Interviewer: The target is a histidine kinase from an Anaerolineae bacterium, possibly a single domain of it: MSEQNLPDPITEKRIEMLRQQLADLKKRLPAHSISPALMQQMDELEEALQNALARQEQADPKPPTGD

The starting design is an 81-residue minibinder: SNLGGRPMTEKEMAELAERIVREVAEEEKPEDERELAKLSVERQKEVIEERGLKLSEEDALEFSIALLEALIEYLEERANN

The predicted pose of the binder on its target:
Amino acid sequence: MSEQNLPDPITEKRIEMLRQQLADLKKRLPAHSISPALMQQMDELEEALQNALARQEQADPKPPTGD
Amino acid sequence: SNLGGRPMTEKEMAELAERIVREVAEEEKPEDERELAKLSVERQKEVIEERGLKLSEEDALEFSIALLEALIEYLEERANN
Repeated sequence: MSEQNLPDPITEKRIEMLRQQLADLKKRLPAHSISPALMQQMDELEEALQNALARQEQADPKPPTGD
Repeated sequence: SNLGGRPMTEKEMAELAERIVREVAEEEKPEDERELAKLSVERQKEVIEERGLKLSEEDALEFSIALLEALIEYLEERANN
């Protein structure tokens, strides 16, 4: 039976707070003066935060089912 | 050895992020927001290395969000005047 890395509650809380901060920043972007560069940075940060959460809740990946 | 590599606080990250954006804007004079963001991210990496900052993954993510906030605030300032 393999050892499982349990989520660190402090780290998980920090990542969730960062996701909320990023969501708040997205609301501050004015619709008619949005910078495409800022949108790209936000998308990259959202992906990085999602990946960090995924590493926190690591589980065996399910093999893909056939068609 | 002296353990001078304590983690940065939220306030320190925000202040450093604002300084990075302001220095890039003033020294590099980027032509648009894309260049400002690109150069600011590059400068952030240089600052981390120069200061020997020991950032956990969570600290690095927080610092990146602080940089994004500083970029938005700088652009909002330009839009006003």

Where do they meet?

Designer: Mainly along binder helix 3. Its Leu61, Ile65, Leu68, Leu71 and Ile72 cover a leucine-rich helical face of the target, while its acidic residues pair with target Arg14, Arg28 and Arg55. All structures and binding effects here are computed, not measured.

Interviewer: Binder Arg34, in helix 2, rests on target Ala37. Does the binder attach better after R34K?

Designer: No, it is predicted to attach about as before. Lysine keeps both the charge and the contact, and the starting sequence remains the working design.

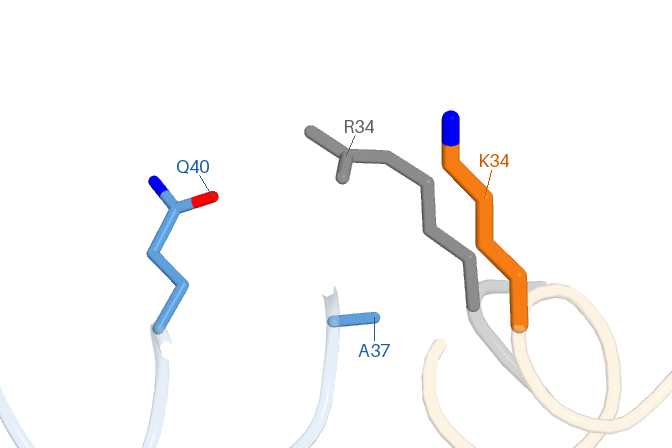
R34K beside target Ala37 and Gln40, with the old side chain gray, the new one orange and target residues blue. Throughout, dashed lines are the polar contacts of just the one model drawn; the description keeps to bonds found in a majority of the models.

Interviewer: In helix 3, Glu58 lies against target Thr11 and Ile15. Might the E58A mutant bind more poorly?

Designer: No; similar binding is expected. Alanine meets target Arg14 instead, and new packing by binder Glu57 and Ile65 may offset the loss. Glu58 stays.

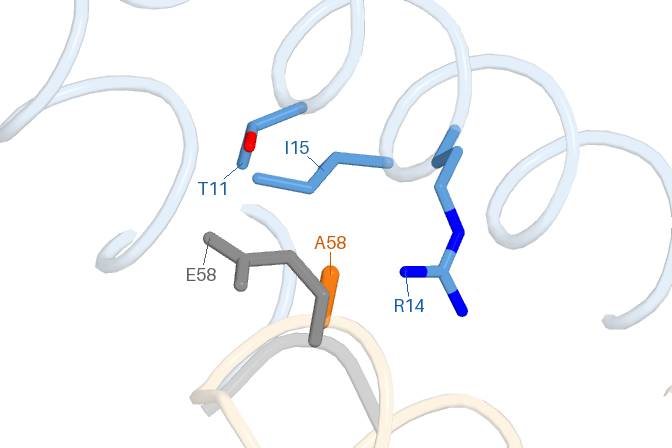
E58A with target Thr11, Arg14 and Ile15.

Interviewer: The binder's own Ala37, in helix 2, only grazes target Ala37 and Gln41. Does A37V improve on the working design?

Designer: Yes, predicted binding improves. Valine settles against target Ala37, Leu38 and Gln41, its extra methyl groups probably filling a gap, and binder Ile65 gains target Leu45. A37V is carried forward.

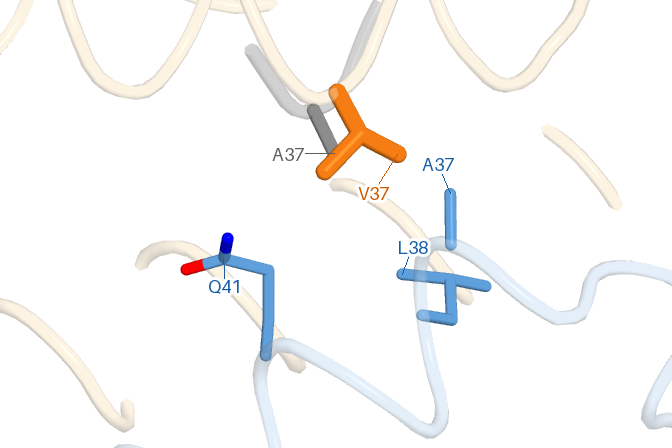
A37V with target Ala37, Leu38 and Gln41.

Interviewer: Ser64, in helix 3, sits against target Leu45. Does S64Y tighten or loosen binding?

Designer: It loosens it greatly, by the prediction. No reliable bound arrangement emerges, perhaps because a rigid ring cannot fit where serine does.

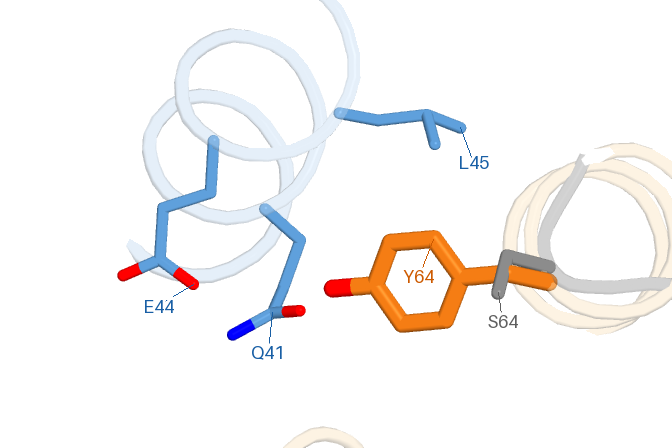
S64Y overlaid on the earlier pose, with target Gln41, Glu44 and Leu45.

Interviewer: Ala79, near the end of helix 3, has no lasting target contact. Does the binder attach better with A79I?

Designer: No, it is predicted to attach far less well, with no dependable placement. The contacts don't explain why.

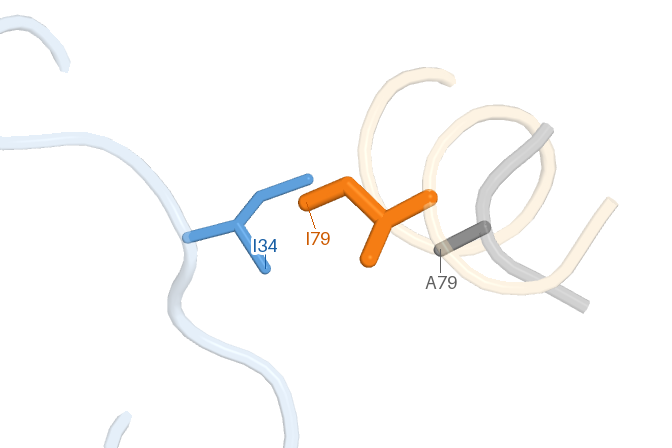
A79I overlaid on the earlier pose, with target Ile34.

Interviewer: Back at binder Ser64, next to target Leu45, might S64I bind more poorly?

Designer: Yes, much poorer binding is expected, again without a trustworthy pose. Branched bulk seems as awkward here as a ring, despite the hydrophobic neighbor.

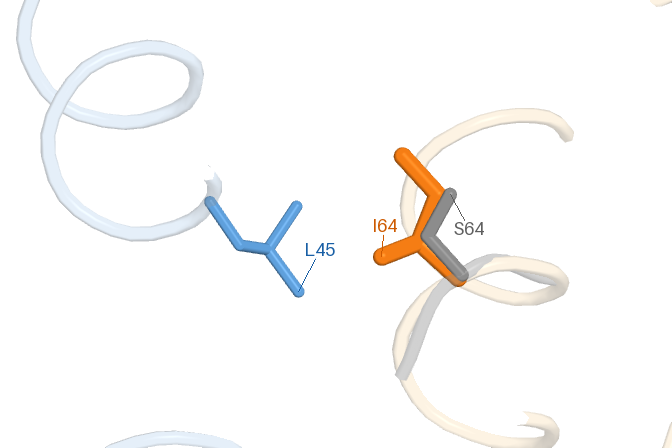
S64I overlaid on the earlier pose, with target Leu45.

Interviewer: S64F+L71F changes helix 3 residues that touch target Leu45 and Leu38, respectively. Is binding improved over the working design?

Designer: No, modelled binding declines sharply. The binder shifts, placing Phe64 on target Gln41 and Leu45, and Phe71 on target Leu29 and Ser33. Binder Val37 loses target Ala37 and Gln41. The rings may lever helix 2 out of place, though neither can be blamed alone.

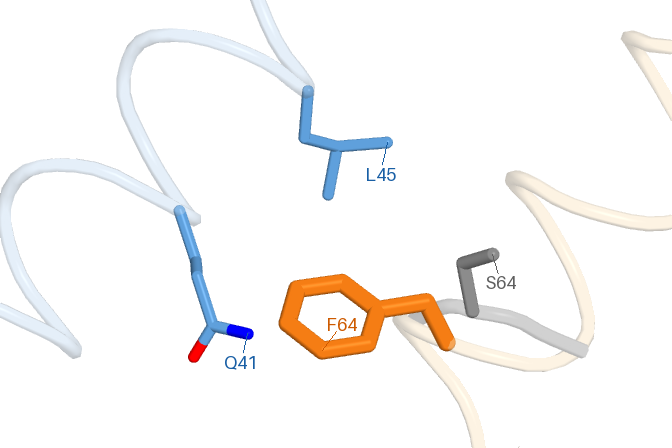
S64F with target Gln41 and Leu45.

Interviewer: Ile72, in helix 3, contacts target Leu25 and Leu29. With I72F, is binding tightened or loosened?

Designer: Seemingly neither, as computed. Phenylalanine keeps both and adds target Leu38 and Met42, so there appears to be room, but extra contact brings no clear benefit. Ile72 stays.

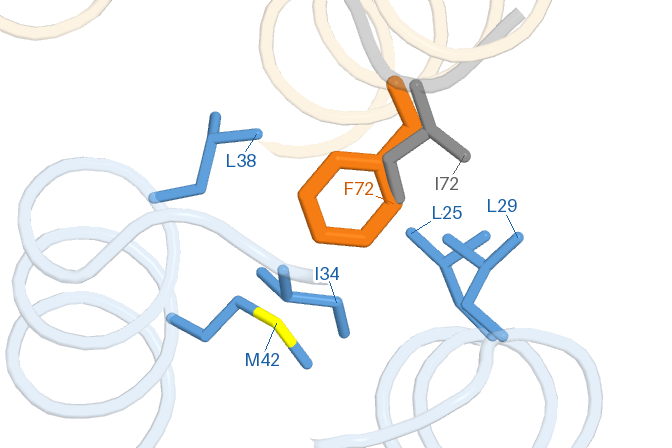
I72F with target Leu25, Leu29, Ile34, Leu38 and Met42.

Interviewer: Binder Glu33, in helix 2, touches target Ser35; Leu61 meets target Leu49; Leu68 meets target Gln41 and Met42; and Ala79 has no steady partner. Does E33F+L61A+L68E+A79L attach better?

Designer: No, far less well in the prediction, which finds no convincing complex. Shrinking one central leucine and charging another plausibly spoils the hydrophobic face, but the four effects cannot be separated.

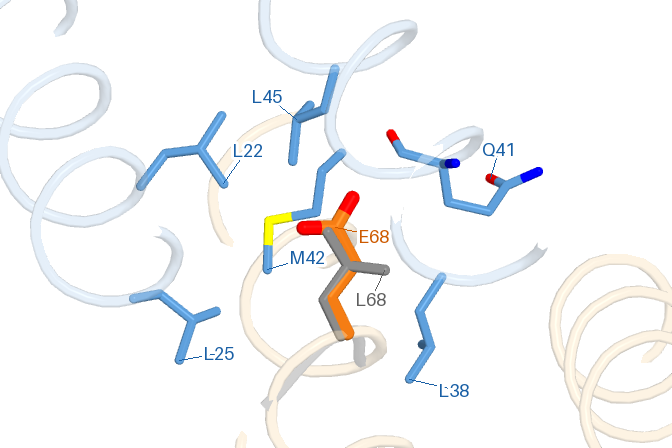
L68E overlaid on the earlier pose, with target residues including Leu38, Gln41, Met42 and Leu45.

Interviewer: Binder Glu33, Ser64, Glu69 and Leu71 touch target Ser35, Leu45, Leu25 and Leu38, respectively. Does E33R+S64A+E69L+L71A improve on the working design?

Designer: No, predicted binding declines, and the binder docks differently. Arg33 forms salt bridges with target Glu57 and Asp60, Leu69 meets target Arg19 and Leu22, Ala64 brushes target Met42, and Ala71 has no steady partner. Lost packing and new charge pairs may together favor the move.

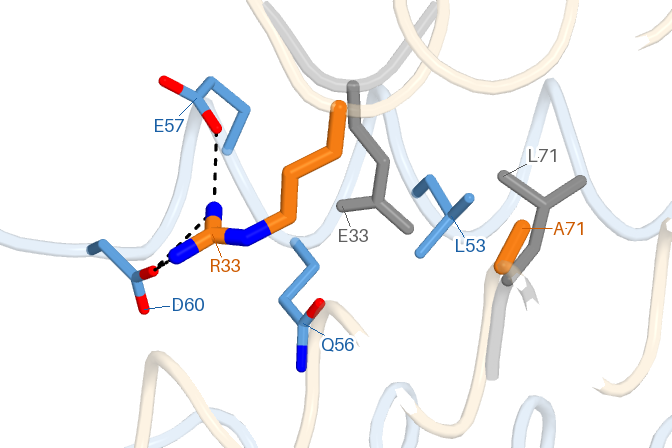
E33R+L71A, with the old binder overlaid on the new pose, beside target Leu53, Gln56, Glu57 and Asp60.

Interviewer: E33W+L61Q replaces the binder residues touching target Ser35 and Leu49, respectively. Might this mutant bind more poorly?

Designer: Yes, far poorer binding is expected, and its placement is uncertain. Polar glutamine may suit target Leu49 badly, though the tryptophan could contribute. The working design still carries only A37V.

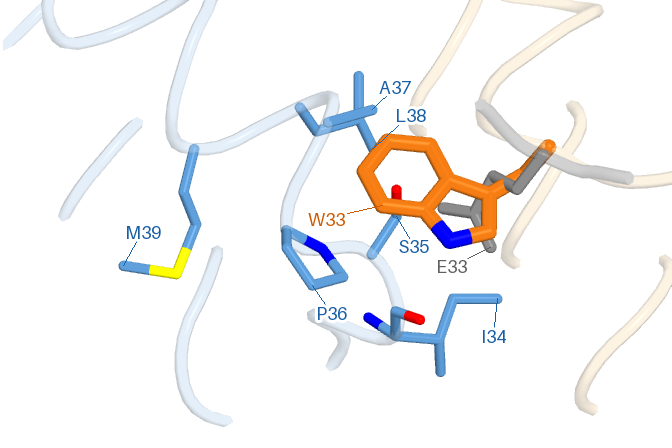
E33W overlaid on the earlier pose, with target Ile34 through Met39.

Interviewer: Binder Arg34 rests on target Ala37, and Ile65 on target Leu18 and Leu45. Does R34D+I65L tighten or loosen binding?

Designer: It tightens it, by the prediction. Asp34 hydrogen-bonds to target Ser35 and the Ala37 backbone, as suits a short acidic side chain at the start of a target helix. Leu65 adds target Gln21 and Leu22. Either could drive the gain, despite some packing lost by binder Val37 and Leu71. Both mutations are kept.

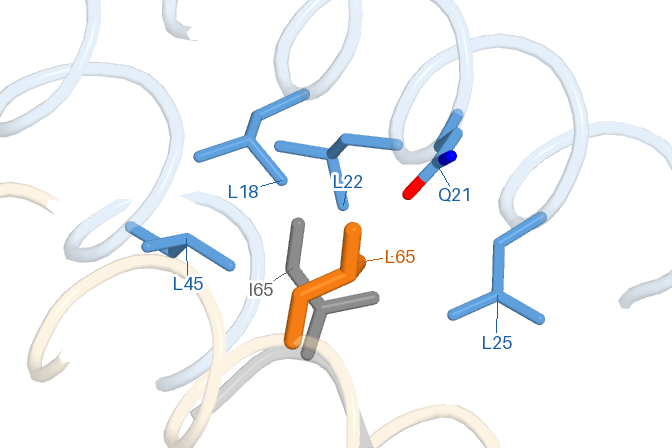
I65L with target Leu18, Gln21, Leu22, Leu25 and Leu45.

Interviewer: Binder Asp59 pairs with target Arg14, and Leu65 now touches target Leu18, Gln21, Leu22 and Leu45. Does D59N+L65I attach better?

Designer: No, it is predicted to attach less well. Neutral Asn59 loses the salt bridge, although binder Glu58 picks one up, and Ile65 gives up target Gln21 and Leu22. Both losses may matter.

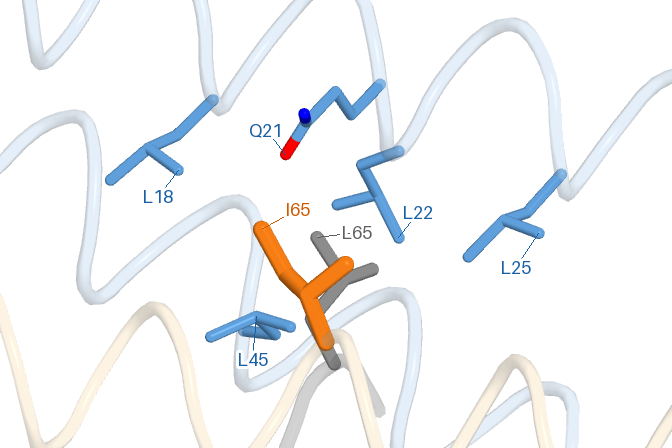
L65I with target Leu18, Gln21, Leu22, Leu25 and Leu45.

Interviewer: Binder Glu26 and Glu50, in helices 1 and 2, lack steady target contacts. Ser64 touches target Leu45, and Leu75 skims target Ser33 and Leu38. Might E26R+E50R+S64R+L75M bind more poorly?

Designer: No; better binding is expected. Arg64 keeps target Leu45 and hydrogen-bonds to target Gln41, perhaps bending where rings and branched side chains cannot. Met75 nestles against target Leu38. The distant charge changes could also contribute, and all four join the working design.

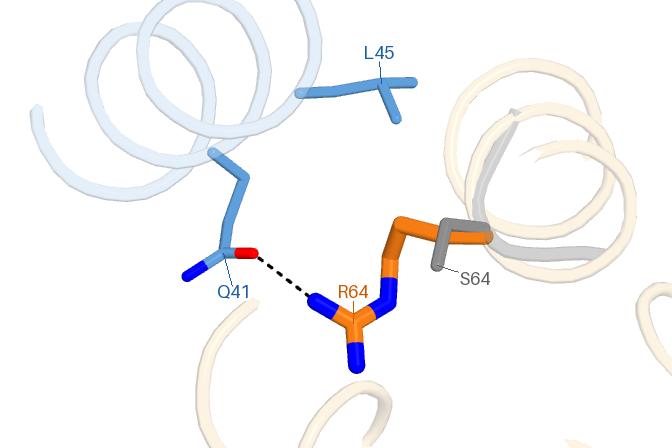
S64R with target Gln41 and Leu45.

Interviewer: Binder Glu33 now grazes target Ile34 and Ser35, while Ile72 contacts target Leu25, Leu29 and Leu38. Does E33W+I72M improve binding?

Designer: No, computed binding is on a par, so neither is kept. Met72 holds the same partners, and Trp33 hardly reaches target Ser35. This hints that L61Q is the damaging half of E33W+L61Q.

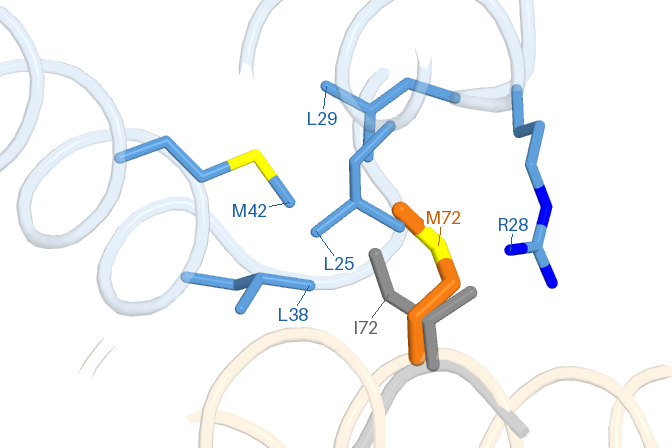
I72M with target Leu25, Arg28, Leu29, Leu38 and Met42.

Interviewer: E33V+D59W+E62Y+L65Q replaces that peripheral Glu33, both acids paired with target Arg14, and the leucine lying among target Leu18, Leu22 and Leu45. Tightened or loosened?

Designer: Greatly loosened, in the prediction, with no credible docking. Removing the salt bridges while putting a polar group among leucines is a likely cause, though no mutation is isolated.

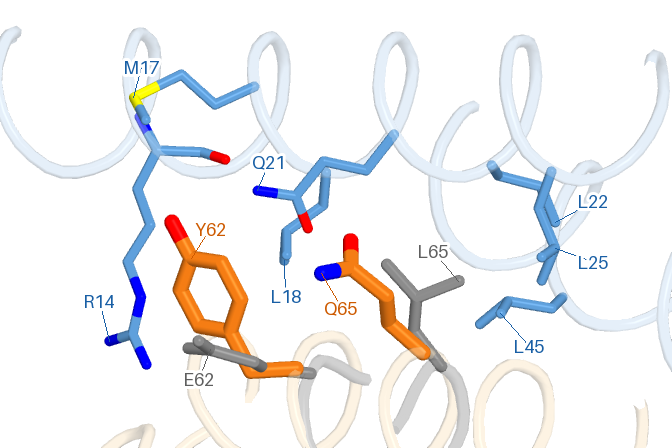
L65Q+E62Y overlaid on the earlier pose, with target residues including Arg14, Leu18, Leu22 and Leu45.

Interviewer: Which design comes out best?

Designer: The one carrying E26R+R34D+A37V+E50R+S64R+I65L+L75M, predicted to bind far better than the start, with a confidently modelled interface: SNLGGRPMTEKEMAELAERIVREVAREEKPEDEDELVKLSVERQKEVIERRGLKLSEEDALEFRLALLEALIEYMEERANN

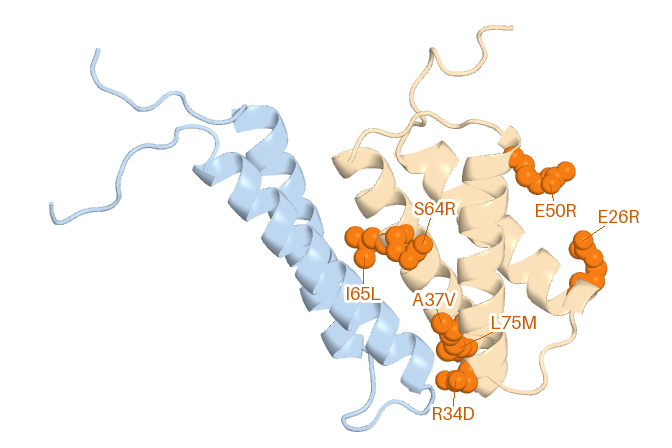
The final complex, with the target pale blue, the binder pale orange and side chains that differ from the start as orange spheres.

Interviewer: What does this target want from a binder?

Designer: The predictions favor a hydrophobic stripe of binder Leu61, Leu65, Leu68, Ile72 and Met75, with phenylalanine or methionine also tolerated at 72. Acids flank it: Asp59 and Glu62 for target Arg14, Glu57 for target Arg55, and Glu73 and Glu76 for target Arg28. On helix 2, they favor Asp34 hydrogen-bonding around target Ser35, and Val37 against target Leu38, the only gain traced to a single mutation.

At binder position 64, they favor serine or flexible arginine over rings or branched bulk. They disfavor isoleucine at 79, and combinations that shrink the stripe, make it polar or remove the acids facing target Arg14.